Side-chain substitutions in a minibinder against a DUF3168 domain-containing protein

The target is a DUF3168 domain-containing protein.

Target sequence: MIEIHLNTRLAPLVDGRLYPGVAPEGAAKPYLVYTVVSQPQSFTLSGPDGGGDANVQVTCWSDDHVEALQTAQALLEEATRSGAEGFGCAGAQRVPDDHDAGLYGIGWEFTLTPLE

Starting binder sequence: QKKKKKNEKEKNEIIYKFYKKQIIEDKKQIKKNALELKILKFLIKIAKNNGDDSEEILKKLKRKYRYFKRKYKRTIKSYFFDMKIAIKIAKKQ

Backbone model:
């Protein structure tokens, strides 16, 4: 399951504060929120290895702008690291920043290929 | 205090460098998305012209087109946002 590998690889970046979909109220900063995004299974034109790829949006949130950026950079570096366990990264696409309720949200949509 | 002023300058440098790098990546992604949309638009046209009434093929192509169109619009938003932040920080220097 991609969620297990996301937790194993990404939760250490934020001291375990990785949340599916929405963070708990009052969550300590920084934290990561992820959403597994559905996409058409068959990219017949591009020919990805069709049974495995997942699109995952991961956003880093913090009330300090520099902290959000640095955490987001660490997220990108870990998610795209060569030879890492659980999944490979076929792409990372920036999502628009979201500055909401005094928080800075910075993230990517990753195209992840499960390994093994 | 002088330590606070030095720290704020360092913070602004970190922010500026991040968004400058992102602007470069945003431009690359915009070109990539535009090309993908162009190819999909062409393939949809071919499918219609060949009398490929297989609605499954046409539906798949149109779904893929909508997906990449959303990605394209999101990257353009990121580009303009990144530019706005970088300019704002540059004016503070």
């Amino acid at each position: 399951m991609i969620e297990i590998h996301l937790n194993t690889r990404l939760a250490p970046l934020v001291d375990g504060r990785l949340y599916p979909g929405v963070a708990p109220e009052g969550a300590a900063k920084p934290y990561l929120v992820y959403t597994v995004v559905s996409q058409p299974q068959s990219f017949t034109l591009s020919g990805p290895d069709g049974g495995g790829d997942a699109n995952v949006q991961v956003t880093c949130w913090s009330d300090d702008h520099v902290e959000a950026l640095q955490t987001a950079q660490a997220l990108l570096e870990e998610a795209t690291r060569s030879g890492a366990e659980g999944f490979g990264c076929a792409g990372a696409q920036r999502v628009p920043d979201d500055h909401d309720a005094g928080l800075y949200g910075i993230g990517w949509e990753f195209t992840l290929t499960p390994l093994e | 205090q002088k330590k606070k002023k030095k720290n704020e300058k360092e913070k602004n440098e970190i922010i500026y460098k991040f968004y400058k790098k992102q602007i470069i990546e945003d431009k690359k992604q915009i070109k990539k998305n535009a090309l993908e949309l162009k190819i999909l638009k062409f393939l949809i046209k071919i499918a219609k012209n060949n009398g490929d009434d297989s609605e499954e093929i046409l539906k798949k192509l149109k779904r893929k087109y909508r997906y990449f169109k959303r990605k394209y619009k999101r990257t353009i938003k990121s580009y303009f946002f990144d530019m706005k932040i970088a300019i704002k920080i540059a004016k503070k220097q």

All structures and changes in binding described here are computed predictions, and none has been checked by measurement.

What does Ser78→Asp/Phe81→Ala do to the starting binder, the first template? In its second helix, Ser78 hydrogen-bonds to the backbone of target Val95, and Phe81 rests against target Asp97 and His99. The pair is predicted to be deleterious and is dropped. No reliable bound arrangement emerges. A carboxylate near Asp97 or the loss of the aromatic ring could be responsible.

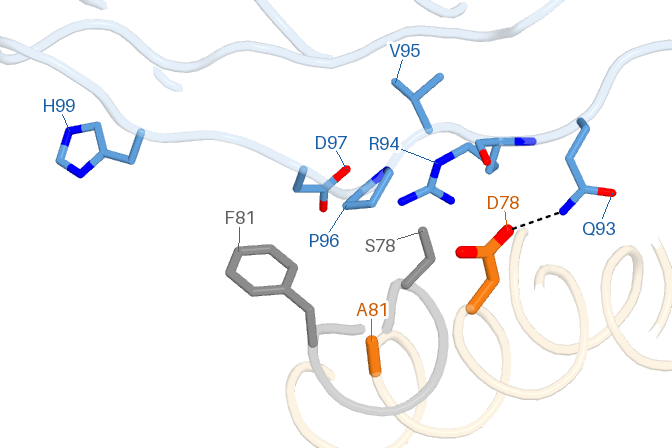
Ser78→Asp/Phe81→Ala near target Gln93 through Asp97 and His99, with old side chains gray, new ones orange and target residues blue. Dashes in these pictures mark polar contacts in a single prediction; a bond that most other predictions lack is treated as absent in the text.

How does Ile15→Leu/Leu43→Asn fare in the binder's first helix? Ile15 lies against the target's helical His65, Val66 and Leu69, while Leu43 has no lasting target contact. Computed binding goes down, and the template stays. The model cannot place this binder with confidence. Leucine may fit the patch less well, or asparagine may weaken the helix.

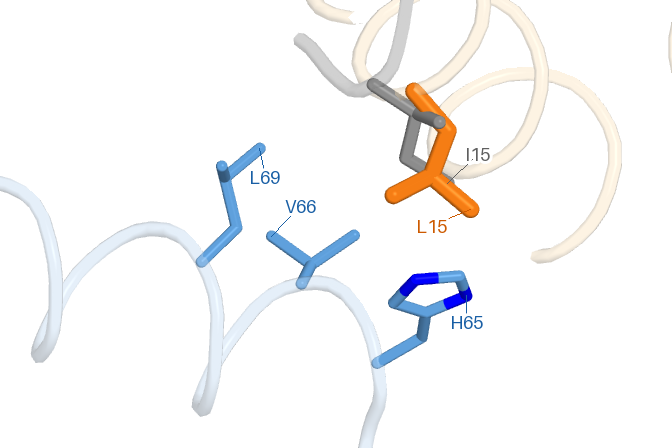
Ile15→Leu beside target His65, Val66 and Leu69.

What about Lys11→Gln/Leu43→Tyr? Binder Lys11 forms a salt bridge with target Asp64 and leans on Val66, and Leu43 is away from the interface. The trial is predicted to be neutral and is not kept. Gln11 still meets Val66 and Tyr43 finds no partner, suggesting that the salt bridge is dispensable.

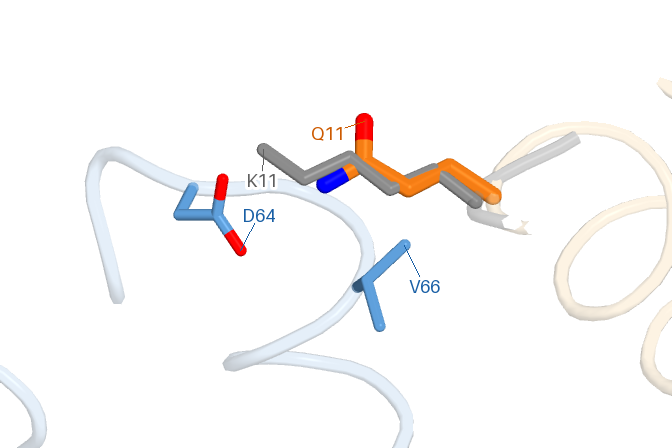
Lys11→Gln with target Asp64 and Val66.

What follows from Lys60→Tyr/Lys71→Arg in the second helix? Binder Lys60 has no stable partner, whereas Lys71 packs against and hydrogen-bonds to Gln93 on a target strand. The modelled interface improves, and this becomes the template. Arg71 keeps packing and hydrogen bonding with Gln93, Tyr60 grazes target Phe43 and Thr44, and binder Arg74 gains contact with target Val95. Slightly broader coverage may help, but neither substitution can be credited alone.

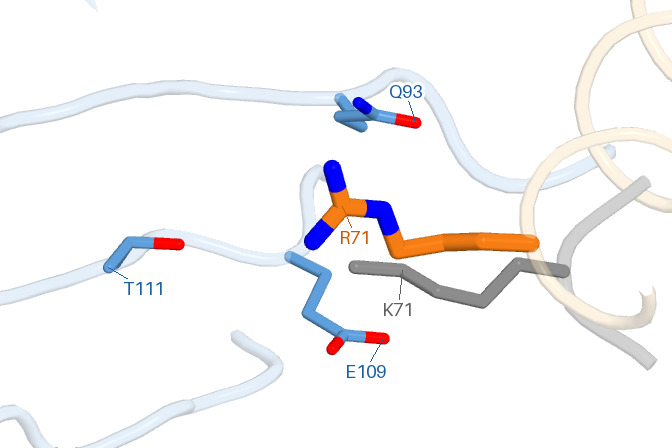
Lys71→Arg with target Gln93, Glu109 and Thr111.

How does the template respond to Asn33→Tyr/Tyr67→Ser? Binder Asn33 only brushes target Gln93, while Tyr67 touches target Gln39 and hydrogen-bonds to Asn55 and Glu109. This variant is predicted to bind worse and is set aside. Ser67 has no persistent contact, Tyr33 only skims Gln93, and binder Gln29 loses its packing there. Serine may be too short to reach the target's sheet, or the bulky Tyr33 may disturb its neighbor.

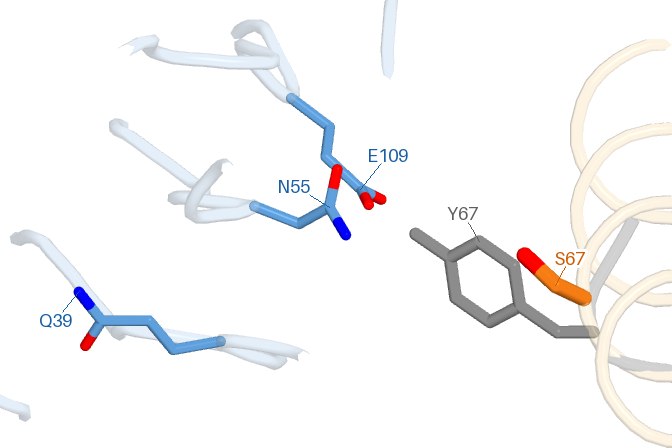
Tyr67→Ser with target Gln39, Asn55 and Glu109.

What comes of Arg74→Gln/Phe81→Gln? Binder Arg74 lies on target Val95 and Pro96 and forms a salt bridge with Glu109, while Phe81 covers target Asp97 and His99. Computed binding goes up, so both substitutions enter the template. Both glutamines pack against Pro96, and Gln81 hydrogen-bonds to the backbone of Asp97. Neutral amides plausibly suit this loop, offering methylenes to the proline and a polar tip to the backbone, though their separate contributions are unknown.

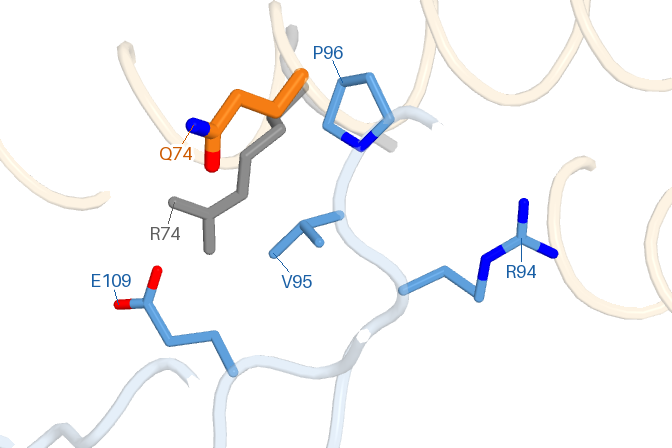
Arg74→Gln with target Arg94, Val95, Pro96 and Glu109.

What is the effect of Gln22→His/Arg71→Met? Binder Gln22 packs against and hydrogen-bonds to target Arg94. Arg71 now bonds to target Gln93 and the Arg94 backbone and forms a salt bridge with Glu109. Computed binding holds level, and the template is unchanged. His22 lightly touches target Gln73, Arg94 and Trp108, while Met71 retains packing on Gln93 and Glu109. Binder Asn33 picks up a hydrogen bond to Gln93, perhaps offsetting some lost polar contacts.

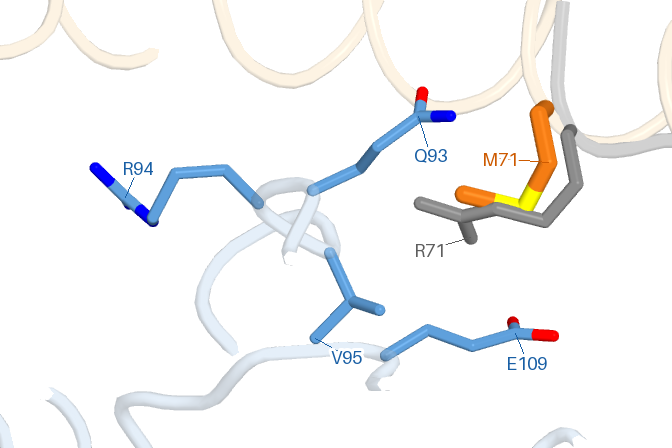
Arg71→Met with target Gln93, Arg94, Val95 and Glu109.

Where does Ile14→Asn/Phe68→Arg lead? Binder Ile14 sits against target Val66, and Phe68 makes no regular target contact. The modelled interface deteriorates, and the pair is discarded. Asn14 hardly reaches Val66, Arg68 only grazes target Gln93, and binder Gln22 loses its hold on target Arg94. A polar amide is probably poor cover for valine, although Arg68 may share the cost.

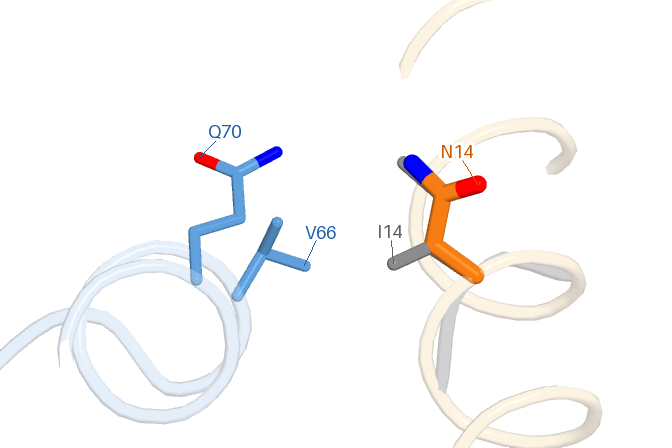
Ile14→Asn with target Val66 and Gln70.

What happens with Ser78→Val/Gln81→Lys? Binder Ser78 now skims target Arg94, Val95 and Pro96, while Gln81 touches Pro96 and bonds to the Asp97 backbone. The pair is predicted to be neutral and is not adopted. Val78 packs against the residues that serine skimmed, and Lys81 meets Asp97 without the backbone bond. Added packing may balance lost hydrogen bonding.

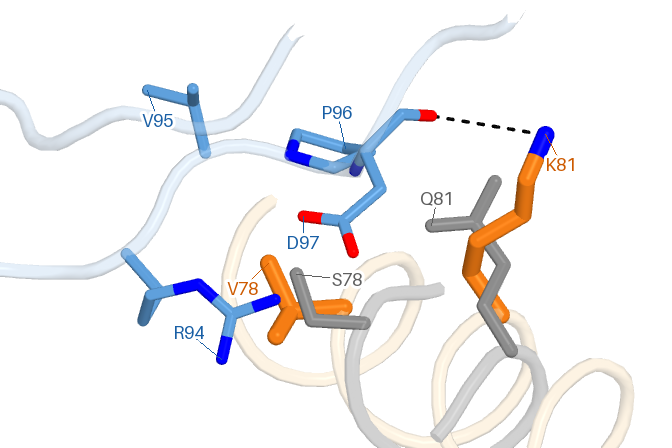
Ser78→Val/Gln81→Lys with target Arg94, Val95, Pro96 and Asp97.

How does Phe68→Ile/Arg71→Asn compare? Binder Phe68 has no steady partner, while Arg71 engages target Gln93, Arg94 and Glu109. This design is predicted to bind about as well, leaving the template in place. Ile68 stays out of contact, and Asn71 packs against and hydrogen-bonds to Gln93. Contact with Gln93 appears to matter more than a positive charge here.

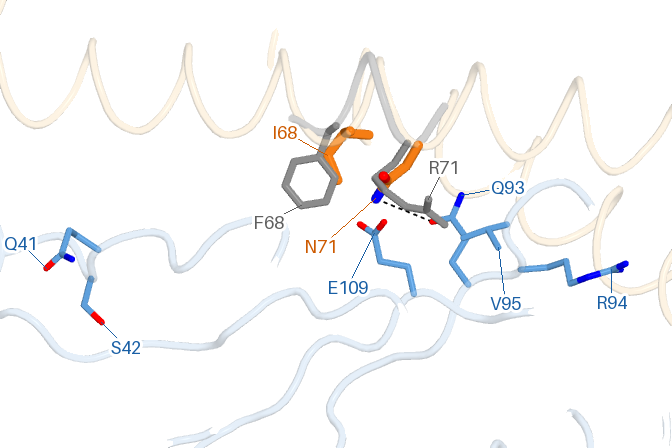
Phe68→Ile/Arg71→Asn with target Gln41, Ser42, Gln93, Arg94, Val95 and Glu109.

What does Glu56→Asp do at a second-helix position with no lasting target contact? Computed binding is essentially unchanged, and glutamate stays. Asp56 also finds no partner, so shortening the acid probably goes unnoticed by the target.

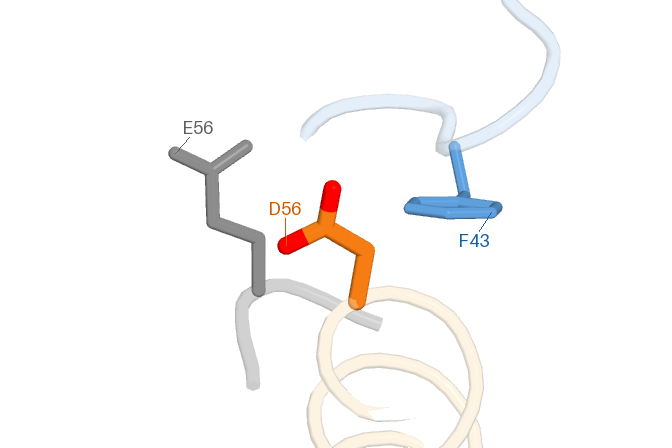
Glu56→Asp with target Phe43.

And Gln29→Leu, where the binder's first helix rests on target Gln93? The modelled interface neither improves nor deteriorates, and the template stands. Leucine makes the same contact, suggesting that bulk serves here as well as an amide.

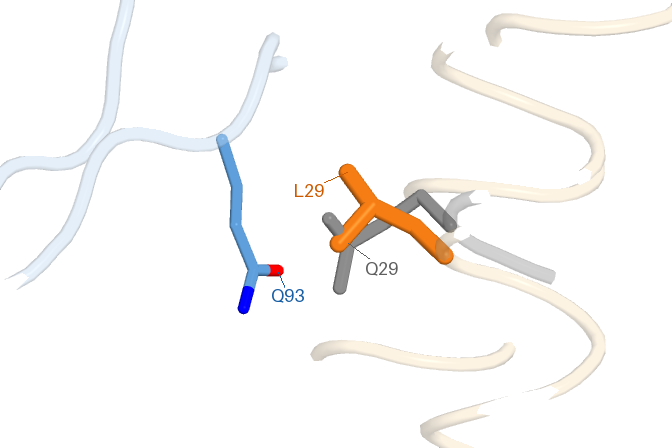
Gln29→Leu with target Gln93.

What does Arg71→Leu alone do to the binder's links with target Gln93, Arg94 and Glu109? It is predicted to be neutral and is not retained. Leu71 keeps only the packing against Gln93 and Glu109, while binder Asn33 and Gln74 gain hydrogen bonds to those residues, respectively. Neighbors seem able to take over arginine's polar role.

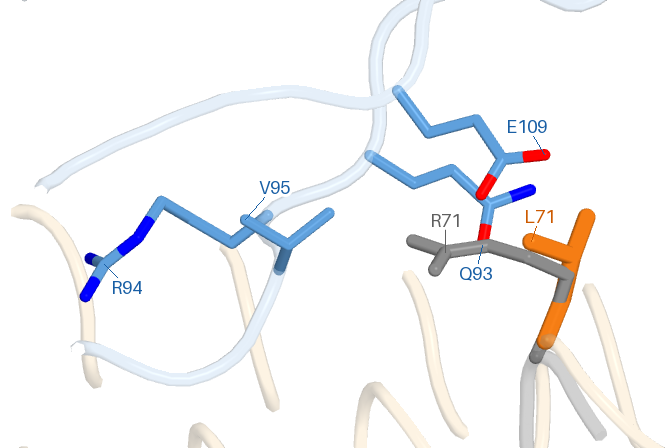
Arg71→Leu with target Gln93, Arg94, Val95 and Glu109.

What of Lys3→Thr, at the binder's amino terminus and clear of the target? Computed binding stays about the same, so lysine remains. Thr3 is likewise out of reach, which probably explains the indifference.

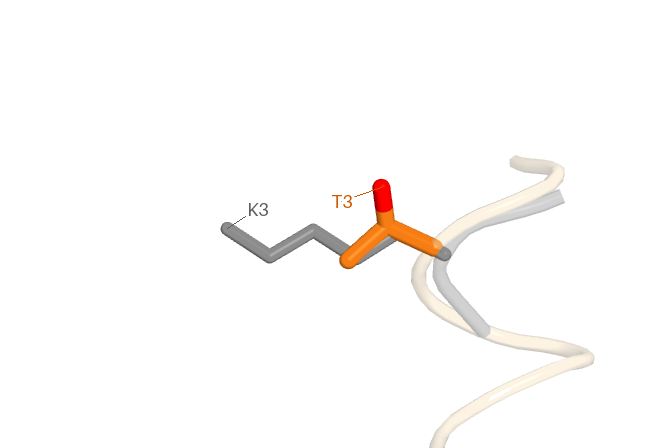
Lys3→Thr, with no target residue near enough to be drawn.

How does Lys64→Arg/Ser78→Asp turn out? Binder Lys64 touches target Pro40, and Ser78 lightly meets target Arg94, Val95 and Pro96. The pair is predicted to be strongly deleterious and is dropped. No dependable bound arrangement is found, as in the earlier trial containing Asp78. That recurrence suggests an acid is unwelcome against this loop, perhaps because it is partly buried near target Asp97, but Asp78 is never tested alone.

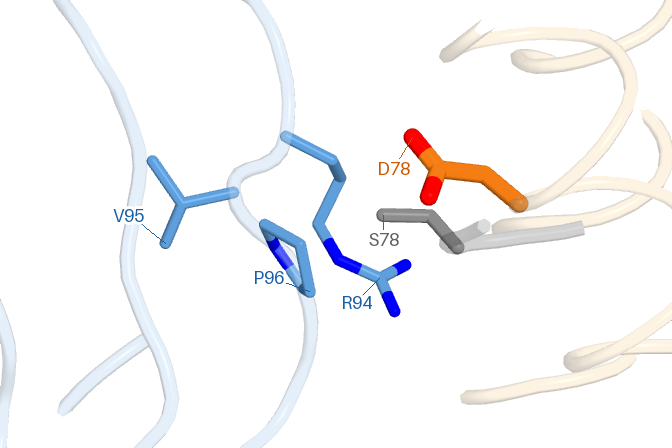
Ser78→Asp with target Arg94, Val95 and Pro96.

What results from Tyr67→Asn? Binder Tyr67 packs against target Pro40, Asn55 and Glu109, hydrogen-bonding to the latter two. The variant is predicted to bind better and becomes the template. Asn67 only brushes target Ser38 and Asn55, but binder Arg70 now rests on target Val37, and Gln74 bonds to target Gln57 and packs against Val95. Removing the ring may let the helix settle differently on the sheet. Smallness alone may not suffice, since the earlier serine variant fared worse, albeit with Tyr33 and a different template.

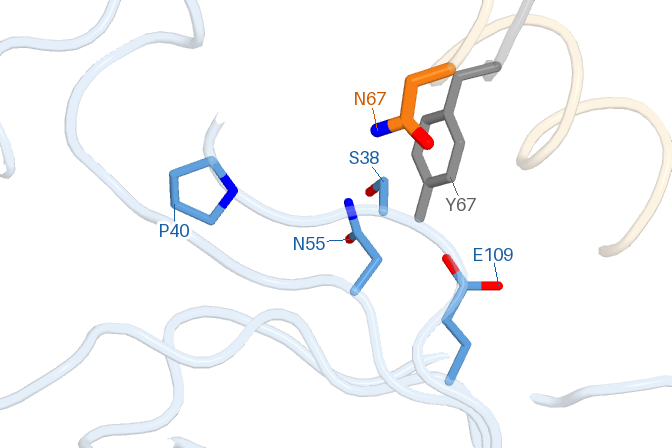
Tyr67→Asn with target Ser38, Pro40, Asn55 and Glu109.

What does Arg71→Leu/Ser78→Ala do on this template? Binder Arg71 hydrogen-bonds to target Gln93 and packs against it and Glu109, while Ser78 skims target Arg94 through Pro96. The trial is predicted to be neutral and is not carried forward. Leu71 preserves the packing, and Ala78 nestles against Arg94 and Pro96, again suggesting that both positions tolerate nonpolar side chains.

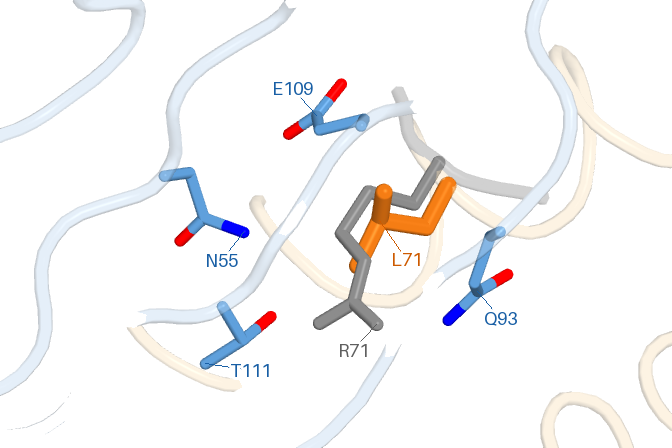
Arg71→Leu with target Asn55, Gln93, Glu109 and Thr111.

The best design overall carries Lys60→Tyr/Tyr67→Asn/Lys71→Arg/Arg74→Gln/Phe81→Gln. It is predicted to bind far better than the starting binder, with a confidently modelled interface.

Final binder sequence: QKKKKKNEKEKNEIIYKFYKKQIIEDKKQIKKNALELKILKFLIKIAKNNGDDSEEILKYLKRKYRNFKRRYKQTIKSYFQDMKIAIKIAKKQ

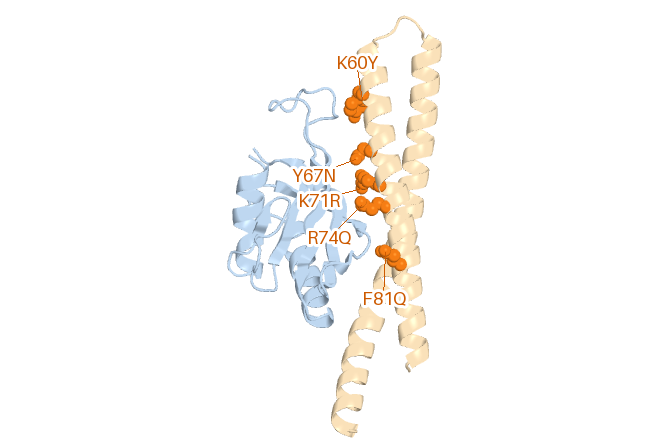
The whole final complex, with the target pale blue, the binder pale orange and the side chains that differ from the start as orange spheres.

What does this target want from a binder? The predictions favor nonpolar cover for its helical patch around His65, Val66 and Leu69, supplied by binder Ile14, Ile15, Phe18 and Tyr19. Both isoleucines are best kept, although their replacements are tried only in pairs. Binder Tyr19 also hydrogen-bonds to target His65 and Asp97, and Asp82 pairs with target Arg94, but neither is varied.

Along the target's sheet and adjoining loop, the predictions favor neutral amides: Asn67 near target Asn55, Gln74 reaching target Gln57, Glu109 and Pro96, and Gln81 against Pro96 and the Asp97 backbone. Binder position 71 should pack against target Gln93, but can be charged, polar or nonpolar. Position 78 accepts small uncharged residues such as serine, alanine or valine. Aspartate at 78 is the clearest thing to avoid, with asparagine at 14 and serine at 67 also suspect, and preserving every salt bridge appears unnecessary.